Researcher: A single histidine sits beside a run of aspartates at this helical site on a Helicobacter WXG100 family type VII secretion target.

The target sequence is: MAQAVINPDETEDFTNHLQRFMDDLNDMVNDLNTHFRTLGETWADPKYLEFEEVLKDLEAFLKRFDAEATEQVRWLRRKIQEAREYLGR

The starting nanobody is: EVQLVESGGGLVQPGGSLRLSCAASGFTFSSAATSWVRQAPGKGLEWIGTIYRRGRTSYNPSLKSLVTISRDNSKNTLYLQMNSLRAEDTATYYCAALYGEKELAGLDDFDYWGQGTTVTVSS

This is the structural model for those sequences.
Amino acid sequence: MAQAVINPDETEDFTNHLQRFMDDLNDMVNDLNTHFRTLGETWADPKYLEFEEVLKDLEAFLKRFDAEATEQVRWLRRKIQEAREYLGR
Amino acid sequence: EVQLVESGGGLVQPGGSLRLSCAASGFTFSSAATSWVRQAPGKGLEWIGTIYRRGRTSYNPSLKSLVTISRDNSKNTLYLQMNSLRAEDTATYYCAALYGEKELAGLDDFDYWGQGTTVTVSS
């Protein structure tokens, strides 16, 4: 049975977009955390501690997503290379 | 052998301006988020601002009107422009970088720090 051959150019476009998305997401979350910690230097309210836990849960979820997406990028880049070798380009 | 080296510190009069530089080497500068942080004598670290990998800047709201962060990727250099300086801006100023391997980071998670440059605002 012949293997399906990915379109390496379209696949590379998506892979680059996913990588850029992951970089931006990391930056945005780091920025939010930095602002939140800065706010906490002057805000003495139990509500701050409640939202801190919400942010911790978000960070844990995003850390897992980042790990999975990183593995997907690695796999896609390998498939792109294999497709190009098969196609002679 | 990552290095961050701050320069441009010194004595400046109240109301004056000063531009600090941070020369970076040993890592891919354009792939790092880089920050300025200061520490006044006897006080904790105070985040000033960050420039992110694609050039977006973000600032501590209490300092935003006084400072501008920029960088020149061709020189691997981060800059801090400070204006209308007052005695309370006397501090050691550090640059710091988050490079590559940490997925989510707060202020305390920077991978690399410079040694700092001292700014004294005094008449």

How do they meet?

Modeller: Every structure and outcome here is computed, not measured. Numbering runs sequentially along each chain, without an antibody scheme. The binder's framework Trp47 lies against target His35, its CDR2 faces target Asp23, Asp24, Asp27 and Asp31, and its CDR3 reaches target Val29, Asn30, Glu59 and Asp66. Each trial mutates the incumbent, the best binder so far.

Researcher: Would aspartate 108 to serine, in CDR3, make a stronger or a weaker candidate?

Modeller: Neither; predicted binding is about equivalent, so the incumbent stays. Aspartate only grazes target Arg37, whereas serine hydrogen-bonds to it. Contacts lost at binder Leu104 and Ala105 may offset that gain.

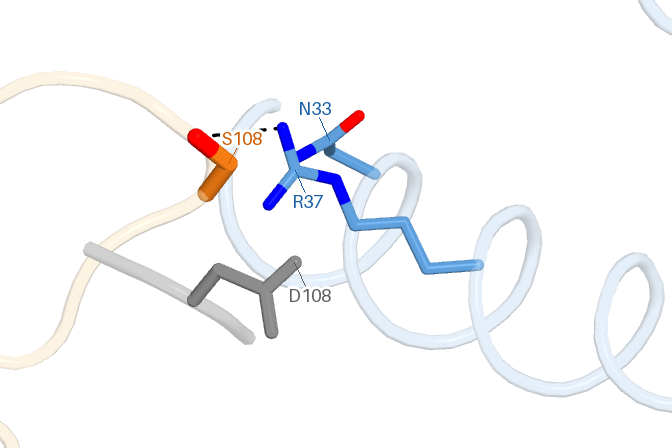
Aspartate 108 to serine, with the old side chain gray, the new one orange, and target Asn33 and Arg37 blue. Throughout, dashed lines are the polar contacts of just the one model drawn; the text counts only contacts that most of the models share.

Researcher: Would alanine 105 to asparagine be worth keeping?

Modeller: No, predicted binding declines. This CDR3 alanine rests against target Asn30 and bonds to it through its backbone. A larger residue may not fit, though the variant has no reliable pose to inspect.

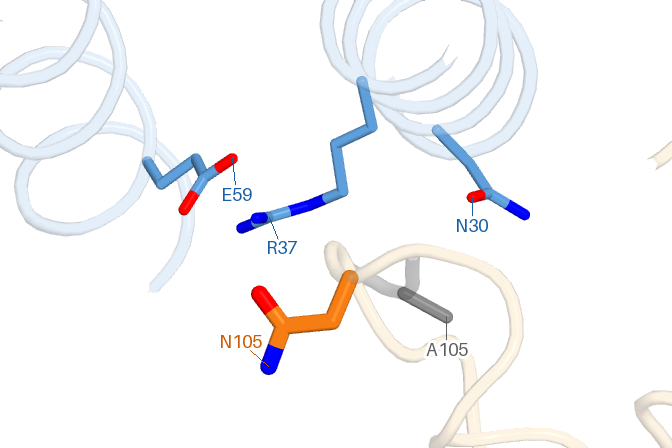
Alanine 105 to asparagine, with target Asn30, Arg37 and Glu59.

Researcher: Does arginine 54 to tyrosine, in CDR2, weaken or strengthen binding?

Modeller: It greatly weakens modelled binding. Arginine forms a salt bridge with target Asp24, despite the target's positive Arg20 nearby. The variant cannot be placed with confidence, plausibly because neutral tyrosine cannot supply that bridge.

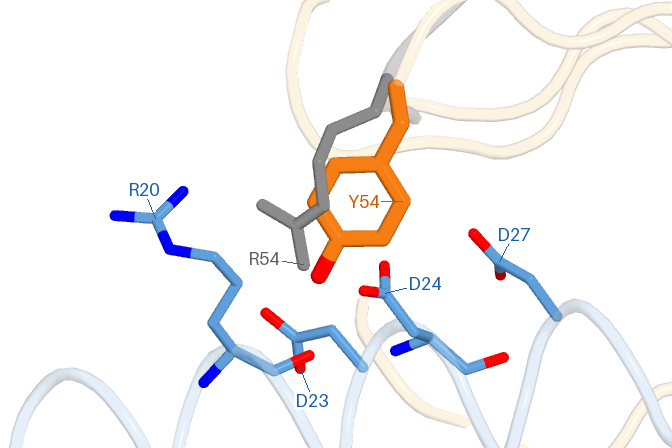
Arginine 54 to tyrosine, with target Arg20, Asp23, Asp24 and Asp27.

Researcher: Is glutamate 103 to phenylalanine worse than the incumbent?

Modeller: No, it is predicted to bind better and is carried forward. This CDR3 glutamate holds a negative charge beside target Asp66. Phenylalanine still touches Asp66 and adds target Asn26, Val29 and Leu62, probably trading repulsion for hydrophobic packing. Binder Arg53 and Glu101 also gain hydrogen bonds to target Asn26.

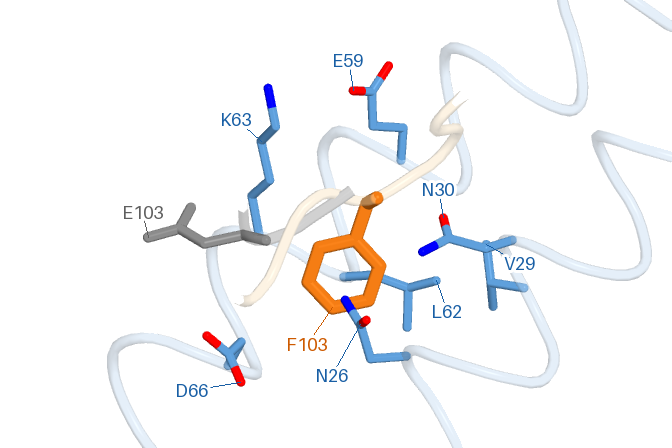
Glutamate 103 to phenylalanine, with target Asn26, Val29, Leu62 and Asp66.

Researcher: Tell me whether arginine 54 to lysine tends to improve or spoil binding.

Modeller: It is expected to spoil it badly, and no dependable pose emerges. Lysine keeps the positive charge, so charge alone seems insufficient. The bridge to target Asp24 may need arginine's reach and its broad guanidinium group.

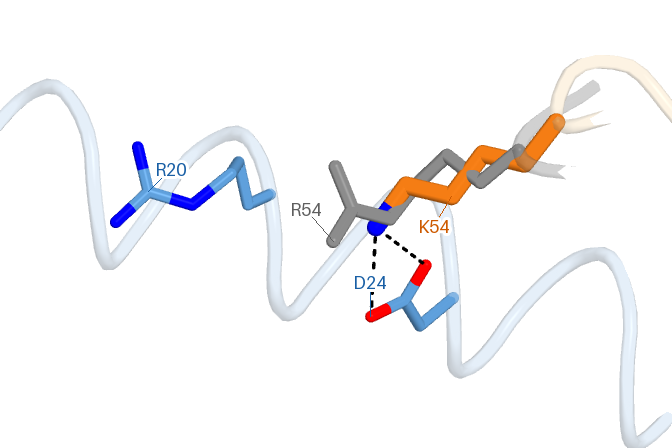
Arginine 54 to lysine, with target Arg20 and Asp24.

Researcher: Would serine 58 to asparagine, lysine 102 to histidine and leucine 104 to asparagine together make a stronger or a weaker candidate?

Modeller: Far weaker, by prediction. In the incumbent, CDR2's Ser58 hydrogen-bonds to target Asp31 and His35. In CDR3, the Lys102 backbone bonds to target Asn30, and Leu104 nestles against target Val29, Asn33, Leu55 and Glu59. Polar asparagine may suit that partly greasy patch poorly, but with three mutations and no trustworthy pose, none can be singled out.

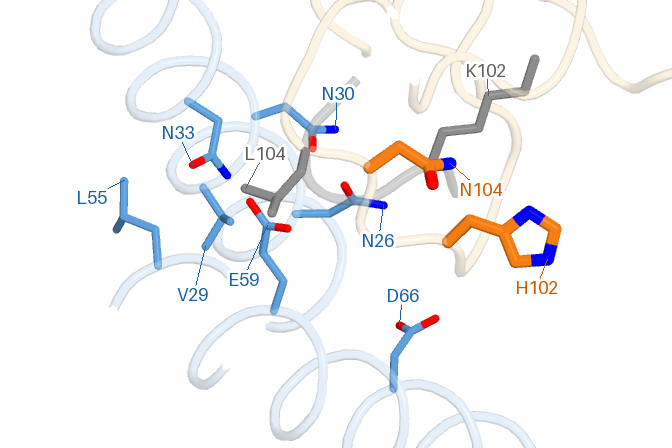
Leucine 104 to asparagine and lysine 102 to histidine, with target Val29, Asn30, Asn33, Leu55 and Glu59.

Researcher: If phenylalanine 103 to proline were adopted, would it be worth keeping?

Modeller: No, computed binding declines. The ring's packing disappears, leaving proline just brushing target Asn26. Binder Leu104 picks up target Asn26 and Leu62, apparently without making up the loss.

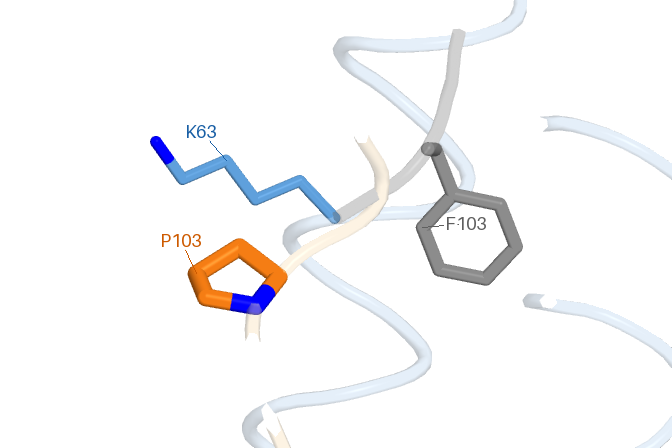
Phenylalanine 103 to proline, with target Lys63.

Researcher: Does serine 58 to glycine weaken or strengthen binding?

Modeller: It sharply weakens predicted binding, leaving the pose uncertain. Glycine has no hydroxyl to bond with target Asp31 and His35, and it loosens the backbone. Either could contribute.

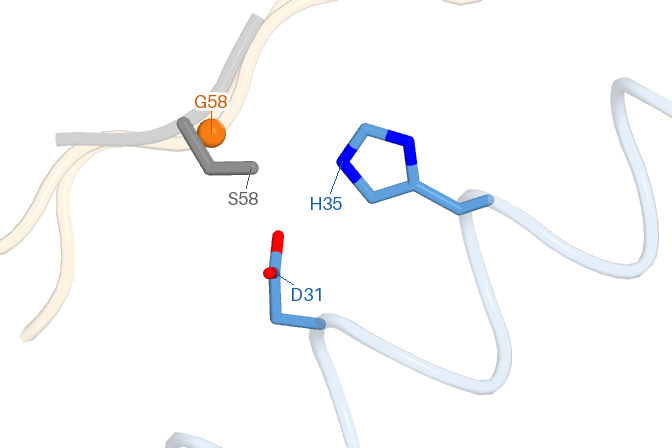
Serine 58 to glycine, with target Asp31 and His35.

Researcher: Is arginine 53 to glutamate worse than the incumbent?

Modeller: Yes, far worse in the predictions. This CDR2 arginine forms salt bridges with target Asp23 and Asp27 and hydrogen-bonds to target Asn26. The variant has no convincing pose, but reversing the charge presumably turns attraction into repulsion.

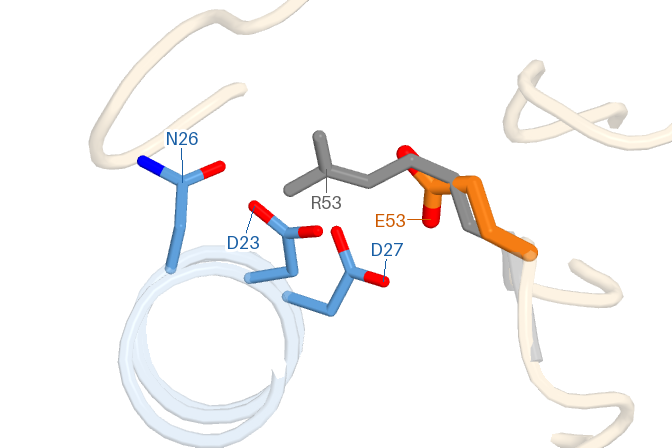
Arginine 53 to glutamate, with target Asp23, Asn26 and Asp27.

Researcher: Does glutamate 101 to arginine tend to improve or spoil binding?

Modeller: It improves predicted binding greatly, giving a new incumbent. This CDR3 glutamate sits near two like charges, target Asp23 and Asp66. Arginine bridges both, lies against target Met22 and hydrogen-bonds to target Thr70. Matching the charge probably explains the gain, even though binder Arg53 gives up its own bridge to target Asp23.

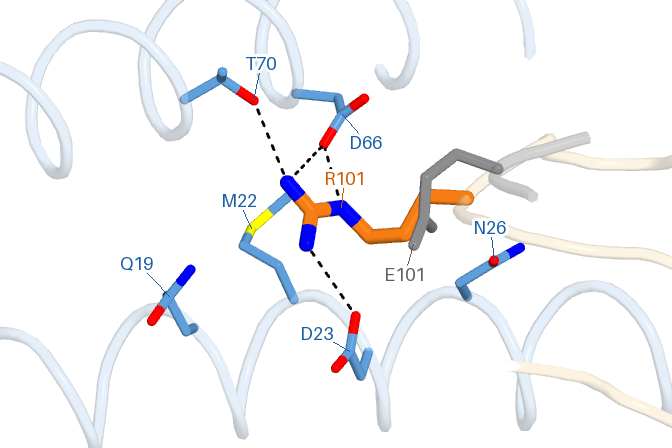
Glutamate 101 to arginine, with target Met22, Asp23, Asn26, Asp66 and Thr70.

Researcher: Would combining phenylalanine 29 to leucine, leucine 104 to methionine and phenylalanine 110 to methionine give a stronger or a weaker candidate?

Modeller: Stronger, the modelling suggests, and all three are carried forward. Binder positions 29, in CDR1, and 110, in CDR3, make no lasting target contact before or after. Met104 covers the same patch as leucine, while one backbone hydrogen bond moves from target Asn33 to Arg37. Binder Phe103 also gains contact with target Val29. These shifts don't clearly explain the result, and no mutation earns the credit alone.

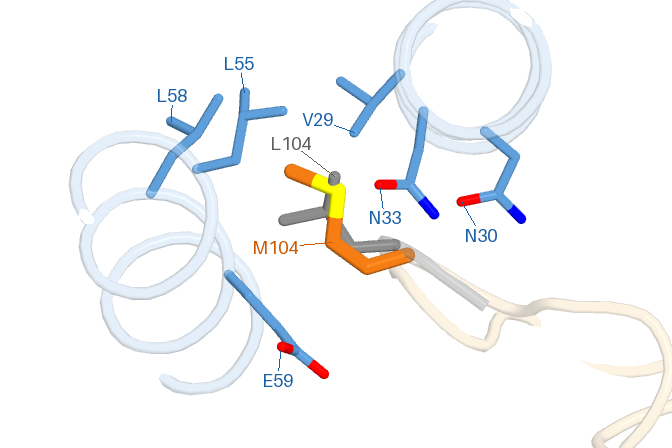
Leucine 104 to methionine, with target Val29, Asn33, Leu55, Leu58 and Glu59.

Researcher: Would the reversal, arginine 101 to glutamate, be worth keeping now?

Modeller: No, modelled binding declines. The salt bridges to target Asp23 and Asp66 give way to like-charge pairings, and the bond to target Thr70 goes. That supports the charge explanation.

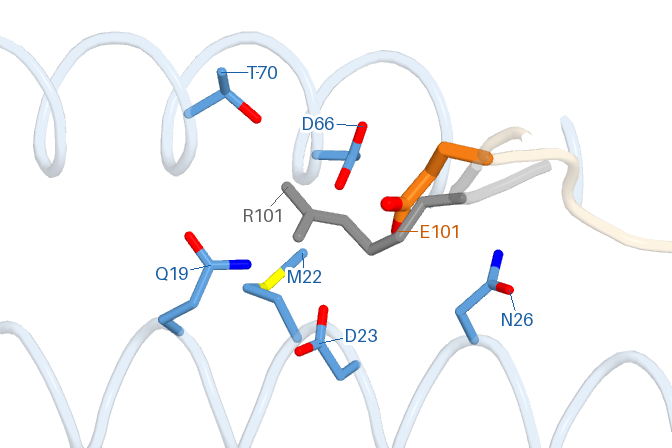
Arginine 101 to glutamate, with target Met22, Asp23, Asp66 and Thr70.

Researcher: Does phenylalanine 103 to leucine weaken or strengthen binding?

Modeller: It weakens predicted binding. On the target, leucine keeps Asn26, Leu62 and Asp66 and adds Lys63, but loses Leu25 and Val29. Binder Arg101 also loses its bond to target Thr70. Taken with the proline trial, this suggests the large ring fills the space better.

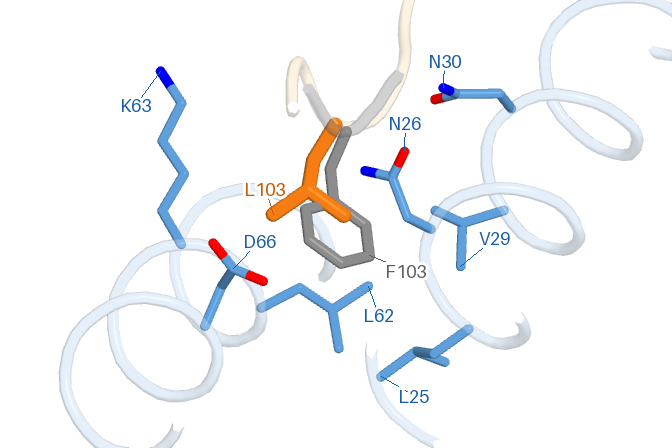
Phenylalanine 103 to leucine, with target Leu25, Val29, Leu62, Lys63 and Asp66.

Researcher: Is tyrosine 52 to phenylalanine, in CDR2, worse than the incumbent?

Modeller: No, it is computed to be about equivalent, and tyrosine stays. Both rings rest against target Asp27 and Asp31, so the hydroxyl's hydrogen bond to Asp31 seems dispensable.

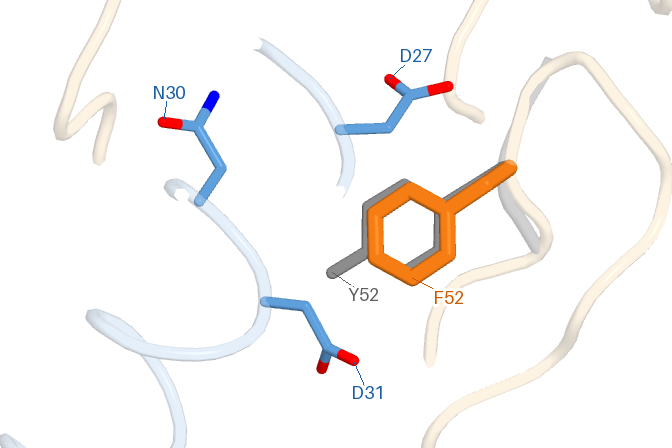
Tyrosine 52 to phenylalanine, with target Asp27, Asn30 and Asp31.

Researcher: Tell me whether arginine 54 to tyrosine, serine 58 to threonine and leucine 107 to arginine together improve or spoil binding.

Modeller: They spoil predicted binding severely. Binder Tyr54 hydrogen-bonds to target Asp23 but lacks the salt bridge to Asp24. Binder Thr58 keeps serine's bonds, while binder Tyr52 loses its bond to target Asp31. In CDR3, Arg107 bridges to target Glu41, where leucine has no stable contact. Losing Arg54 is the likeliest cause, given the earlier tyrosine trial, though the others may contribute.

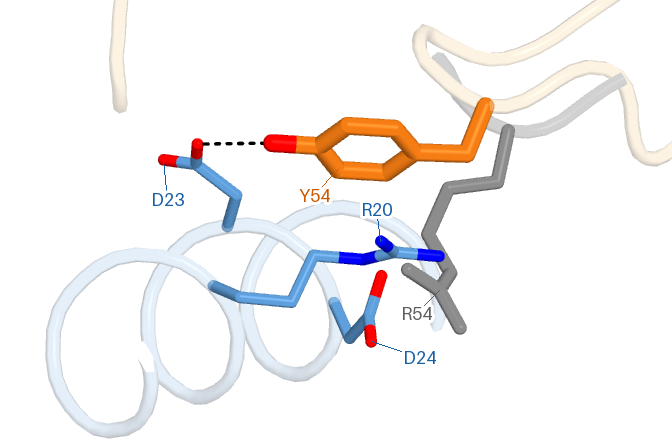
Arginine 54 to tyrosine, with target Arg20, Asp23 and Asp24.

Researcher: Would methionine 104 to valine make a stronger or a weaker candidate?

Modeller: Weaker, as modelled. Valine keeps the backbone bond to target Asn30 but loses the one to Arg37, along with all of methionine's packing. It is probably too short to reach target Leu55 and Leu58.

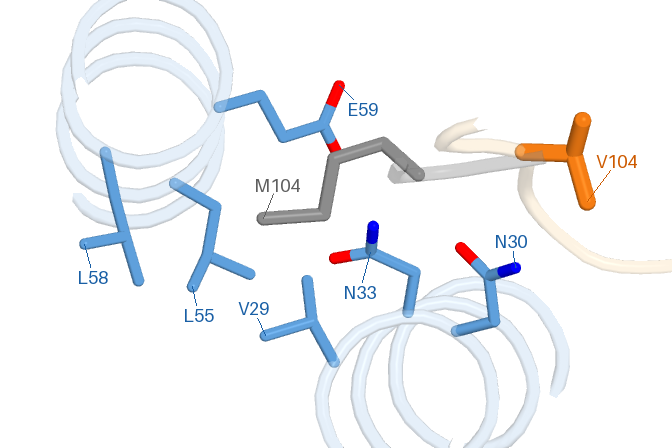
Methionine 104 to valine, with target Val29, Asn30, Leu55, Leu58 and Glu59.

Researcher: Which design comes out best overall?

Modeller: The one carrying phenylalanine 29 to leucine, glutamate 101 to arginine, glutamate 103 to phenylalanine, leucine 104 to methionine and phenylalanine 110 to methionine. It is predicted to bind far better than the start, with a confidently modelled interface.

Its sequence is: EVQLVESGGGLVQPGGSLRLSCAASGFTLSSAATSWVRQAPGKGLEWIGTIYRRGRTSYNPSLKSLVTISRDNSKNTLYLQMNSLRAEDTATYYCAALYGRKFMAGLDDMDYWGQGTTVTVSS

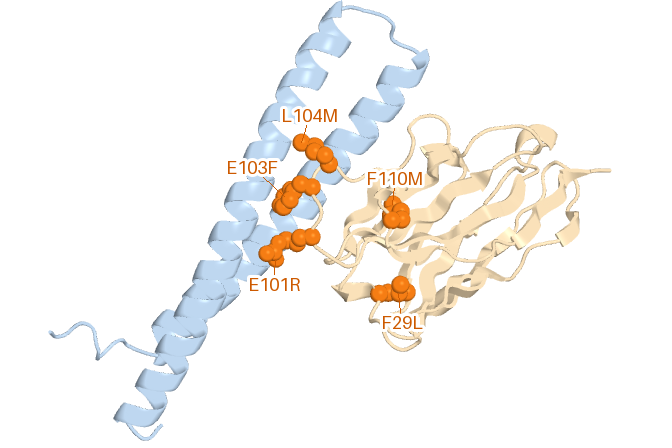
The whole final complex, with the target pale blue, the binder pale orange and side chains that differ from the start as orange spheres.

Researcher: What does this target want from a binder?

Modeller: The predictions favor arginines facing its aspartates: binder Arg53 at target Asp27, binder Arg54 at target Asp24, and binder Arg101 between target Asp23 and Asp66. They favor serine at binder position 58, bonding to target Asp31 and His35, while either tyrosine or phenylalanine serves at 52. For the target's hydrophobic patch around Val29, Leu55 and Leu62, they favor a large aromatic ring at binder position 103 and a long nonpolar side chain at 104. In the binder, they argue against glutamate at 53, 101 or 103, lysine or tyrosine at 54, glycine at 58, asparagine at 105, and shrinking 103 to leucine or proline or 104 to valine.